# Fitting an antibody to an acyl carrier protein

Acyl carrier proteins are small, acidic proteins that ferry growing fatty acid chains between enzymes. The target here came from Bacteroidota, and its site ran from a helix through a short strand into a long loop, mixing carboxylates with hydrophobic side chains.

Target sequence: MDNKKLKETIISVVEDFFEDELEIEFDKSVTDCKLFGGDGPLDSMSLVTLLVNLEEVIEDEFNISLVLANEKAMSRRTSPFSRLNYLIDFILEEIQNSNEK

Starting antibody Fv: VH: QVQLLESGGKLVKPGGSLRLSCAASGFTFSDHNMIWIRQAPGKGLEWISYIKRDGSRKIYADSLMGRFTISRDNAKNSLYLQMNSLRTEDTAVYYCARIDKTPISPNFSALVLDHWGQGTLVTVSS VL: DIVMTQSPLSLPVTPGEPASISCRSSQSLDVTETLTLLEWYLQKPGQSPQLLIYLASNRFSGVPDRFSGSGSGTDFTLKISRVEAEDAGVYYCMQRLQGPYTFGGGTKVEIK

Computed backbone of the complex, before any changes:
Amino acid sequence: MDNKKLKETIISVVEDFFEDELEIEFDKSVTDCKLFGGDGPLDSMSLVTLLVNLEEVIEDEFNISLVLANEKAMSRRTSPFSRLNYLIDFILEEIQNSNEK
Amino acid sequence: QVQLLESGGKLVKPGGSLRLSCAASGFTFSDHNMIWIRQAPGKGLEWISYIKRDGSRKIYADSLMGRFTISRDNAKNSLYLQMNSLRTEDTAVYYCARIDKTPISPNFSALVLDHWGQGTLVTVSS
Amino acid sequence: DIVMTQSPLSLPVTPGEPASISCRSSQSLDVTETLTLLEWYLQKPGQSPQLLIYLASNRFSGVPDRFSGSGSGTDFTLKISRVEAEDAGVYYCMQRLQGPYTFGGGTKVEIK
Repeated sequence: MDNKKLKETIISVVEDFFEDELEIEFDKSVTDCKLFGGDGPLDSMSLVTLLVNLEEVIEDEFNISLVLANEKAMSRRTSPFSRLNYLIDFILEEIQNSNEK
Repeated sequence: QVQLLESGGKLVKPGGSLRLSCAASGFTFSDHNMIWIRQAPGKGLEWISYIKRDGSRKIYADSLMGRFTISRDNAKNSLYLQMNSLRTEDTAVYYCARIDKTPISPNFSALVLDHWGQGTLVTVSS
Repeated sequence: DIVMTQSPLSLPVTPGEPASISCRSSQSLDVTETLTLLEWYLQKPGQSPQLLIYLASNRFSGVPDRFSGSGSGTDFTLKISRVEAEDAGVYYCMQRLQGPYTFGGGTKVEIK
């Protein structure tokens, strides 16, 4: 698994989603960009849609099946979906944990 | 200075074909999604088509019934509208417009139609 | 397609008086709880349209603060607090929620 390629894919999916579905653009050079919660542009429904898109693209390109909106993610002290860098780190962690089991 | 200049509008008989061009200057054309809009004489605005900056996504108004094709050539800073099987109701001024960002927060911008060309008149008449 | 309905069709206004234009969509334009994909345009006589308002309520750069947009869901309003002669033209609302993107039928503002 090439973590650099996976990271680039995640950013591209988020970028396309914001542009195509929300008619907004984010500065992709800012990895601590707020996505969800507070003044982040996503609400619960748009967040779920983004996560499903990510699951689909990751499965198609990397042959990895993930469920990103799960109880483990929802119970975290800091939401893994709140910022772009947290989302990326969460996906990398979920893939790593899947390989170890 | 941002400029969009439409060209190619002329008198065409029903059933004919016509290709419109939109020449872009004063900005990096390949960074922008583009649209075509038309306005029949004395009537309102009608959106026609959209093309993503890399050409990967195109959307058309249902009323066109597959007769029009949007395309772009980023090396030539040009947007195109190929119009086939023209009808009298296609008579209109045709505008191109660019989509650009305007800030809404430090990290996010809204995508808006910030610049429109001057338009080119297409007349479809016997 | 999302149908956009404007009223009135024609609005004669005395300079210095307020004006209010209504726009209604056939379905909600709220893409999220905080983002509403509705724009307002002005087409002055003999000119191309120009953007006034985006995201239902945000004034575009250079637009005077006498213009204000409001609304969410399916009901939207553009207000001009004190109409000036240069505000004459046809006003259009436009939805950006989904293709095909659609405009309202227009409201012609005439200065009396």

All structures and outcomes here were computed by a model, and none was tested experimentally.

Antibody residues are marked HC (heavy chain) or LC (light chain) and numbered sequentially along each chain; unmarked residues belong to the target. Each variant was built on and compared with the incumbent, the best design so far, and its mutations were kept only if it took over.

## The HC CDR3 loop and its LC neighbors

The first variant combined HC Phe108Leu, HC Ala110Arg and LC Arg96Lys, and it underperformed badly in silico. HC Phe108 had rested against Phe18, Ile24, Phe26, Lys34 and Pro41, while LC Arg96 formed a salt bridge with Glu23. HC Ala110 had only grazed Glu23 and Ile24, where arginine may have lacked room, but the model found no reliable pose to inspect.

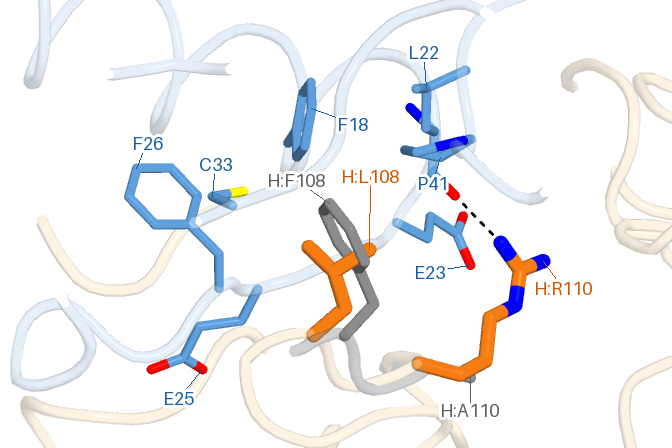
HC Phe108Leu and HC Ala110Arg near Phe18, Glu23 and Phe26, with old side chains gray, new ones orange and target residues blue. These views use one predicted model apiece and draw its polar contacts as dashes; some don't hold up in repeat predictions, and the text doesn't count them.

HC Asn107Gln with LC Thr32Val, LC Leu35Ala and LC Leu37Gln was predicted to be severely damaging. HC Asn107 had paired its backbone with Asp27, LC Thr32 had touched Asp43, and both leucines had covered Leu22. Losing that hydrophobic cover is a plausible cause, though the variant's placement was too uncertain to tell.

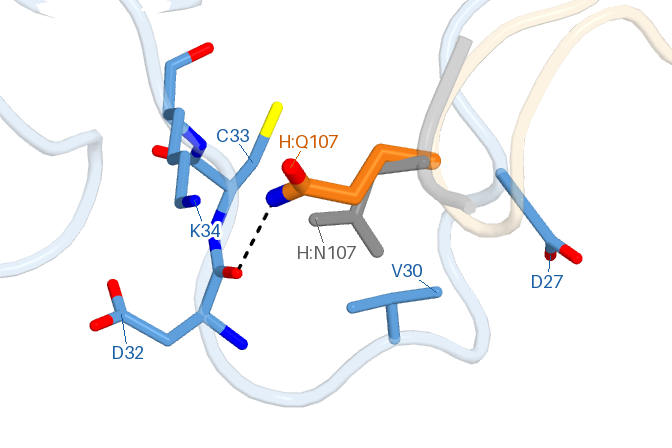
HC Asn107Gln beside Asp27, Val30 and Cys33.

HC Asn33His, HC Lys101Arg and LC Glu33Asp together outperformed the starting design in silico and became the incumbent. HC Arg101 kept the salt bridge to Glu25 and also lay against that residue, as its broad guanidinium group allows. HC His33 still only brushed Glu19, and LC Asp33 retained both a backbone hydrogen bond to Asp43 and an awkward closeness to its negative charge. The added packing may have helped, but it was not isolated.

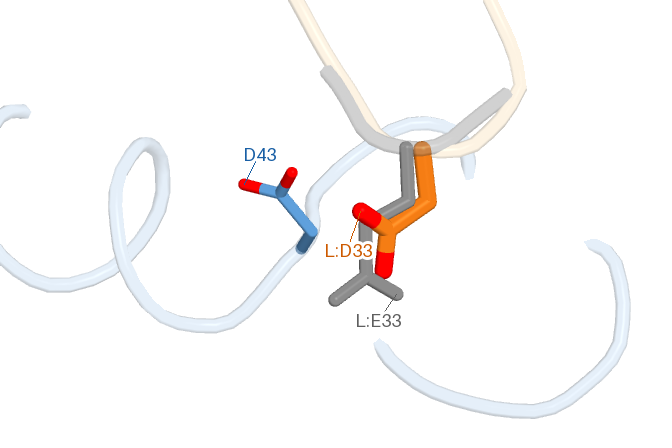
LC Glu33Asp next to Asp43.

The calculation strongly disfavored HC Arg57Ser with HC Ser109Arg and HC Leu111Val. HC Arg57 had formed a salt bridge with Asp20, while HC Ser109 and HC Leu111 had bonded backbone to backbone with Glu25 and Glu23. No dependable pose emerged. Serine cannot supply the bridge, and the other mutations may have disturbed the pairing along the strand.

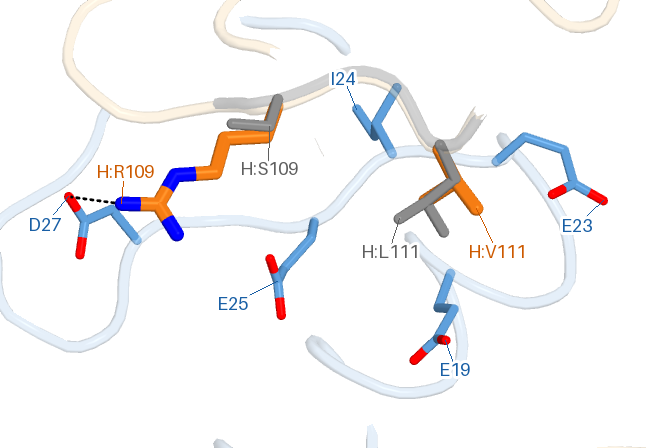
HC Leu111Val and HC Ser109Arg along Glu23, Ile24 and Glu25.

HC Arg57Lys plus HC Phe108Leu was predicted to stabilize the complex, and both mutations were carried forward. Lysine preserved the bridge to Asp20, and leucine met the same Phe18, Ile24, Phe26 and Pro41 as the ring had. HC Asn107 moved from Cys33 to Val30, suggesting that the loop settled differently. The leucine was therefore unlikely to explain the first variant's failure by itself.

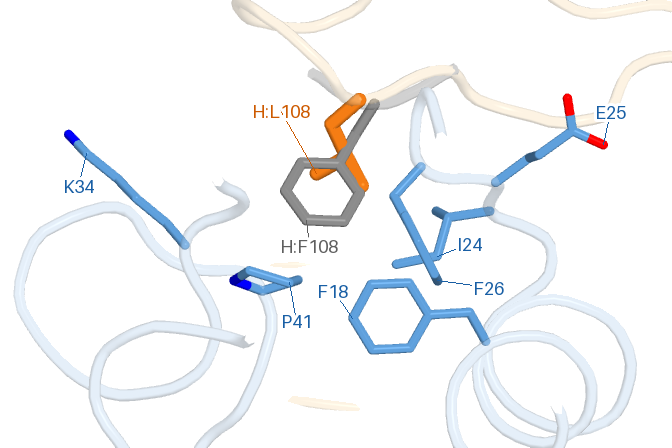
HC Phe108Leu among Phe18, Ile24, Phe26 and Pro41.

## Around the acidic helix and Glu23

Pairing HC Arg53Ser with LC Leu37Thr made binding much less likely, by the model. The CDR2 arginine's salt bridge to Glu19 vanished, and LC Thr37 scarcely reached Leu22, whereas leucine had leaned on both Leu22 and Glu23. Either shortened side chain could have been responsible.

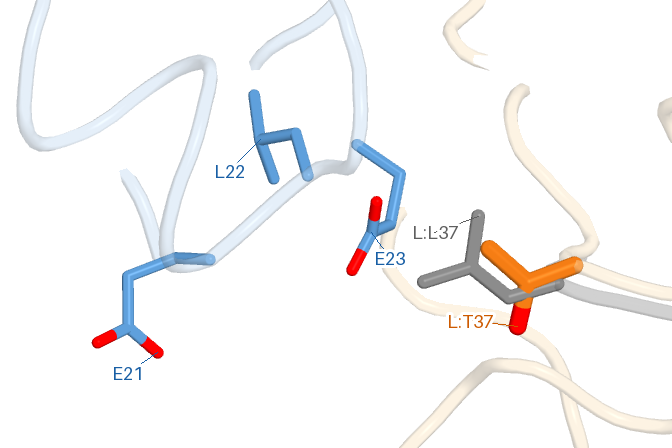
LC Leu37Thr near Glu21, Leu22 and Glu23.

HC Lys58Ile, HC Asp100Gly and LC Leu97Phe were predicted to be tolerated, without a gain, so the incumbent stayed. None of these positions held a steady target contact before or after. Some LC packing against Leu22 and Glu23 disappeared at no apparent net cost.

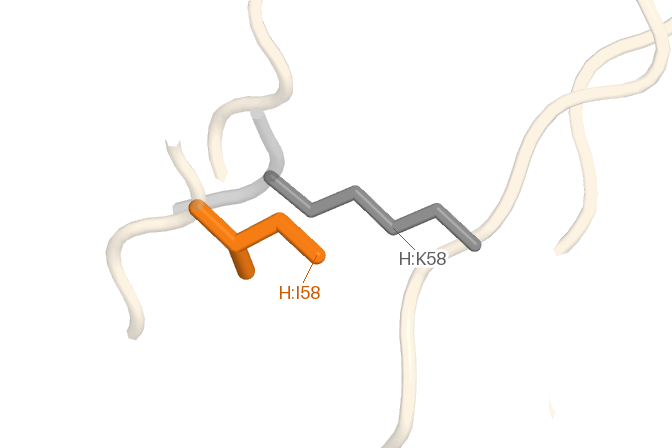
HC Lys58Ile, with no target residue close enough to draw.

A variant carrying HC Lys52Pro, LC Asp33Val and LC Tyr101Phe was predicted to destabilize the complex greatly. Valine removed the like-charge pairing with Asp43 and kept the backbone bond. However, proline gave up the salt bridge to Asp16, and phenylalanine, lacking a hydroxyl, lost the hydrogen bond to Glu23. Those losses probably outweighed any relief.

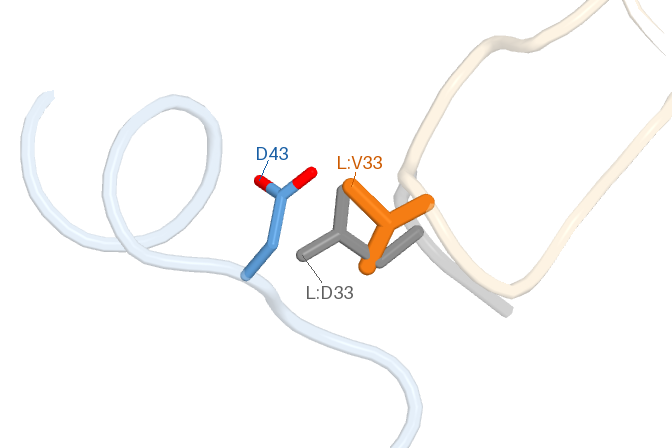
LC Asp33Val beside Asp43.

HC Arg53Glu, HC Leu111Thr, LC Val31Gln and LC Arg96Pro underperformed by a wide margin in silico. The arginines had paired with Glu19 and Glu23, HC Leu111 had nestled against Glu19, Glu23 and Ile24, and LC Val31 had touched Leu22. The model could not place this variant with confidence, perhaps because it pointed an acid at an acidic helix and made two hydrophobic positions polar.

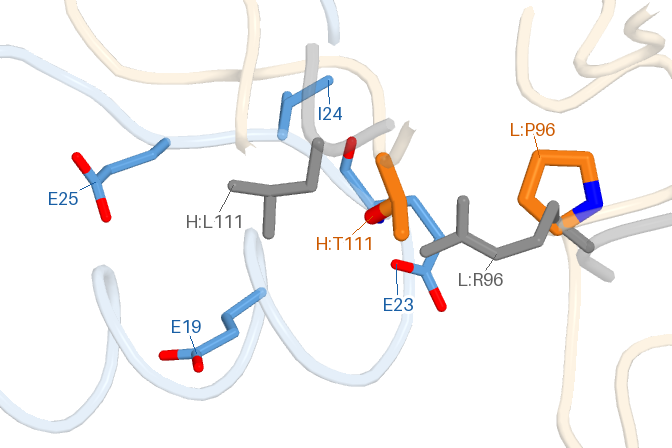
HC Leu111Thr and LC Arg96Pro near Glu19 and Glu23, with the variant laid onto the incumbent's pose.

## The target strand and the loop at Asp43

HC Arg101Glu with LC Val31Ile was disfavored by the calculation. The pose shifted: HC Glu101 met Ser65 instead of Glu25, LC Ile31 met Phe62 instead of Leu22, and HC Leu108 left Ile24 and Phe26. Repulsion between the new glutamate and Glu25 is a reasonable explanation.

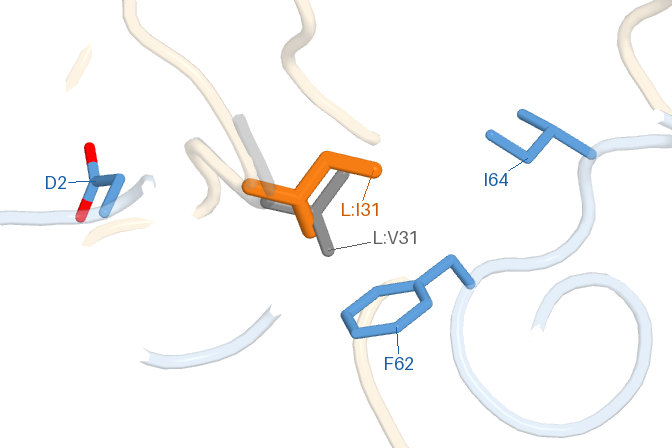
LC Val31Ile near Asp2, Phe62 and Ile64, with the old binder laid onto the new pose.

The reversion HC Leu108Phe, joined by LC Thr32Ser, was less likely to bind, by the model. The ring reached the same hydrophobic partners as leucine, and HC Asn107 returned from Val30 to Cys33. LC Ser32 kept a hydrogen bond to the Pro41 backbone but, without threonine's methyl group, no longer pressed against Asp43. LC Asp33 also lost its bond there, so either mutation may have contributed.

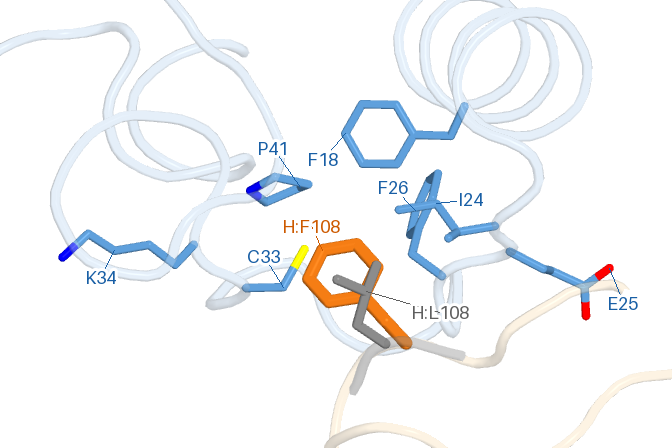
HC Leu108Phe facing Phe18, Ile24, Phe26 and Pro41.

LC Asp33Asn and LC Tyr101Trp performed about as well as the incumbent in silico and were not kept. Asparagine preserved the backbone bond to Asp43 while shedding both the charge conflict and the packing. Tryptophan only skimmed Glu23, where tyrosine had made a hydrogen bond. Gains and losses may have cancelled.

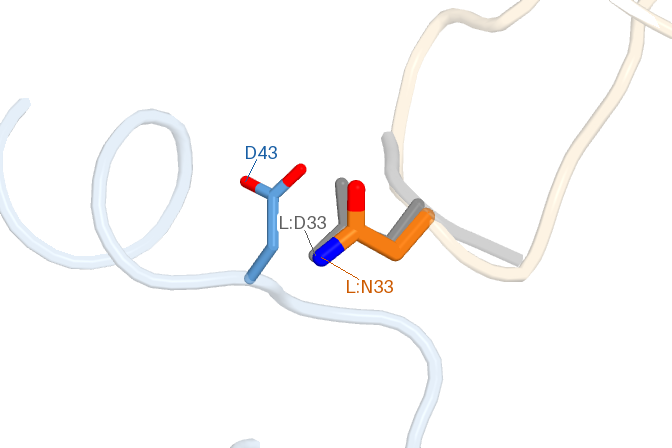
LC Asp33Asn alongside Asp43.

HC Leu111Ala with LC Arg96Lys was predicted to be highly damaging. Both original residues had converged on Glu23, whereas their replacements contacted Asn63 in a different pose. Leucine's bulk, arginine's reach or both probably helped hold the antibody on the site.

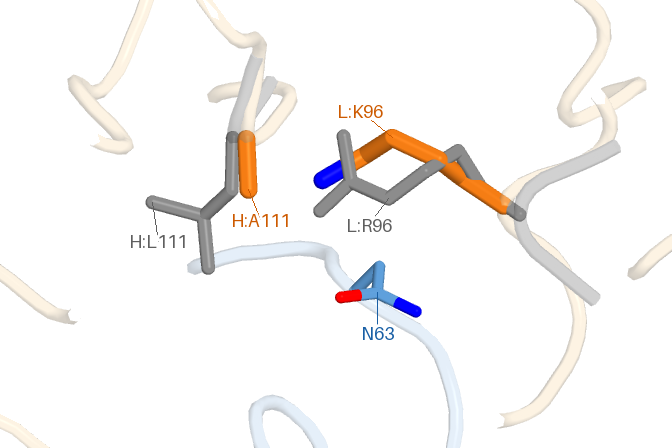
HC Leu111Ala and LC Arg96Lys near Asn63, with the old binder laid onto the new pose.

Two conservative mutations, HC Asn107Ser and HC Ser109Thr, were heavily disfavored by the calculation. The backbone bonds to Asp27 and Glu25 survived, and threonine even added a hydrogen bond to the Glu25 backbone. Yet the pose shifted, HC Ser107 touched Cys33 rather than Val30, and HC Leu108 lost Ile24. These changes only partly explain so large a drop.

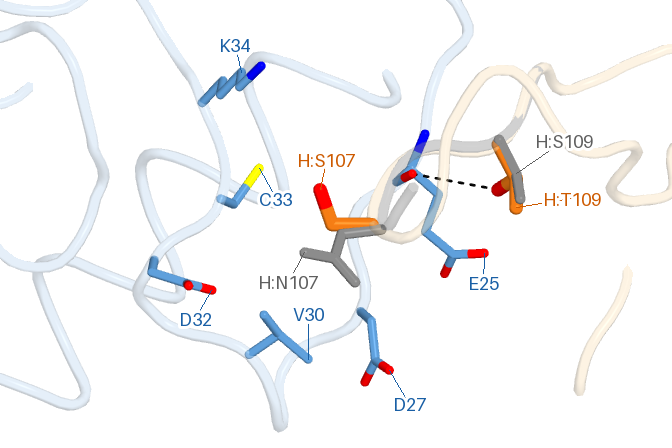
HC Asn107Ser and HC Ser109Thr near Glu25, Asp27 and Cys33.

## HC CDR2, HC CDR3 and the interface rim

HC Lys52Phe combined with HC Leu108Phe underperformed in silico. HC Phe52 traded the Asp16 salt bridge for glancing contact with Glu19 and Asp20, poor partners for a nonpolar ring. HC Phe108 added Cys33 to its contacts, but HC Asn107 again lost Val30, and LC Thr32 lost its bond to Pro41.

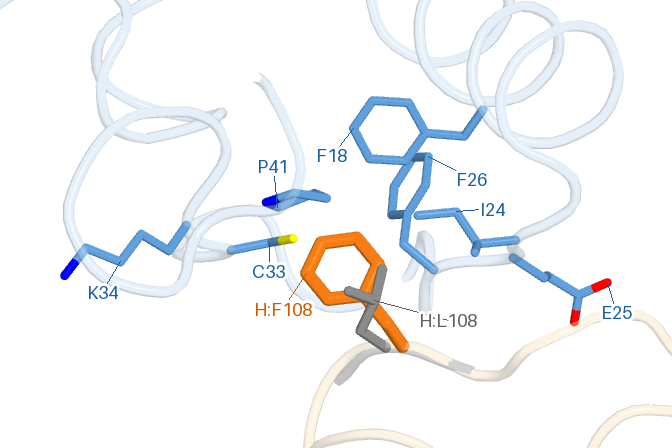
HC Leu108Phe amid Phe18, Phe26, Cys33 and Pro41.

HC Ile99Lys, HC Asn107Ser, HC Ser109Asn and LC Asp33Ser were together predicted to destabilize the complex. The lysine made a new salt bridge to Glu23, the backbone bonds held, and the charge conflict at Asp43 disappeared. Packing rearranged, with HC Leu108 leaving Ile24 and LC Leu37 leaving Leu22, but the contacts offered no clear explanation.

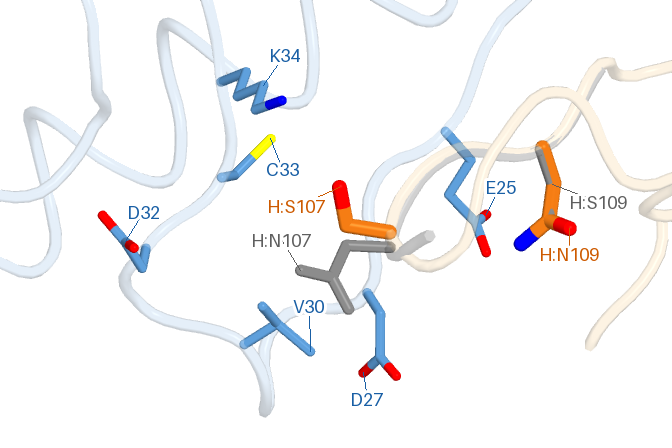
HC Asn107Ser and HC Ser109Asn beside Glu25, Asp27 and Val30.

With HC Tyr50Asp, HC Arg53Thr and HC Leu111Met, the antibody was far less likely to bind, by the model. Methionine kept leucine's contacts and added Glu25. However, HC Thr53 lost the bridge to Glu19, and HC Lys52 lost its own to Asp16. HC Asp50 made no steady contact but added negative charge, so a poorer electrostatic match seems likely.

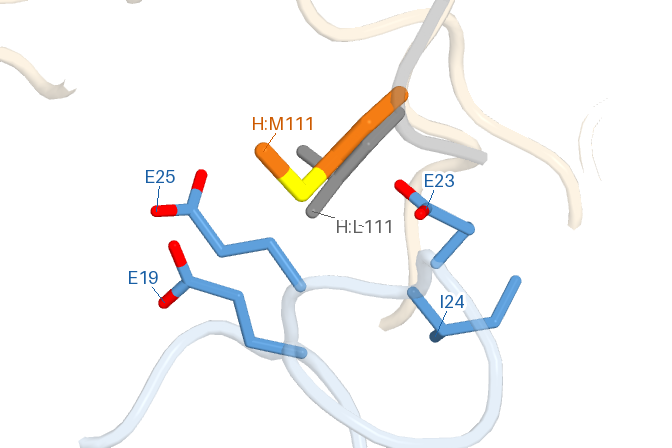
HC Leu111Met against Glu19, Glu23, Ile24 and Glu25.

HC Lys58Ile, HC Ile104Phe, LC Leu29Val and LC Asp30Ser were predicted to be advantageous, and this variant became the incumbent. HC Phe104 settled onto Ile24, which isoleucine had hardly reached; the other mutated positions made no steady contact. HC Leu108 exchanged Ile24 for Cys33, LC Thr32 and LC Thr34 gained packing against Pro41 and Asp39, and LC Arg96 let go of Glu23. The larger ring and the removal of an acid may both have helped.

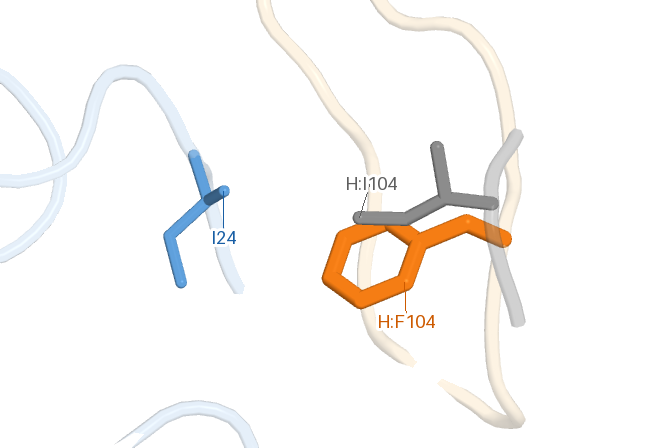
HC Ile104Phe next to Ile24.

## The whole interface

That variant was the best overall and far outperformed the starting design in silico. Its HC carried Asn33His, Arg57Lys, Lys58Ile, Lys101Arg, Ile104Phe and Phe108Leu, and its LC carried Leu29Val, Asp30Ser and Glu33Asp. The model was confident in its interface.

Final design: VH: QVQLLESGGKLVKPGGSLRLSCAASGFTFSDHHMIWIRQAPGKGLEWISYIKRDGSKIIYADSLMGRFTISRDNAKNSLYLQMNSLRTEDTAVYYCARIDRTPFSPNLSALVLDHWGQGTLVTVSS VL: DIVMTQSPLSLPVTPGEPASISCRSSQSVSVTDTLTLLEWYLQKPGQSPQLLIYLASNRFSGVPDRFSGSGSGTDFTLKISRVEAEDAGVYYCMQRLQGPYTFGGGTKVEIK

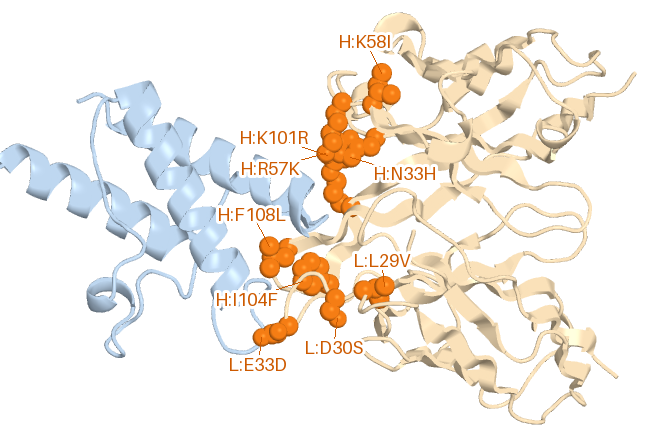
The final complex, with the target pale blue, the binder pale orange and side chains that differ from the start as orange spheres.

The predictions favored an HC CDR3 running along the target strand, with HC Asn107, HC Ser109 and HC Leu111 pairing their backbones with Asp27, Glu25 and Glu23. Every variant that altered one of these was disfavored, although always alongside other mutations. Hydrophobic side chains completed the core: HC Leu108 against Phe18, Phe26 and Pro41, HC Phe104 on Ile24, and LC Val31, LC Leu35 and LC Leu37 over the stretch from Leu22 to Ile24.

Around that core, the calculation preferred positive charges and hydrogen bond donors. HC Arg53 paired with Glu15 and Glu19, and HC Arg101 with Glu25, while HC His33 bonded to Glu19, LC Tyr101 to Glu23, and LC Thr32 and LC Thr34 to the loop backbone. The salt bridges from HC Lys52, HC Lys57 and LC Arg96 were absent from the final model, so not every bridge appeared essential.

By these predictions, a designer should avoid stripping or reversing the positive charges facing the helix and strand, shrinking the leucines around Leu22 and Glu23, or assuming that a residue bonded through its backbone can accept any side chain.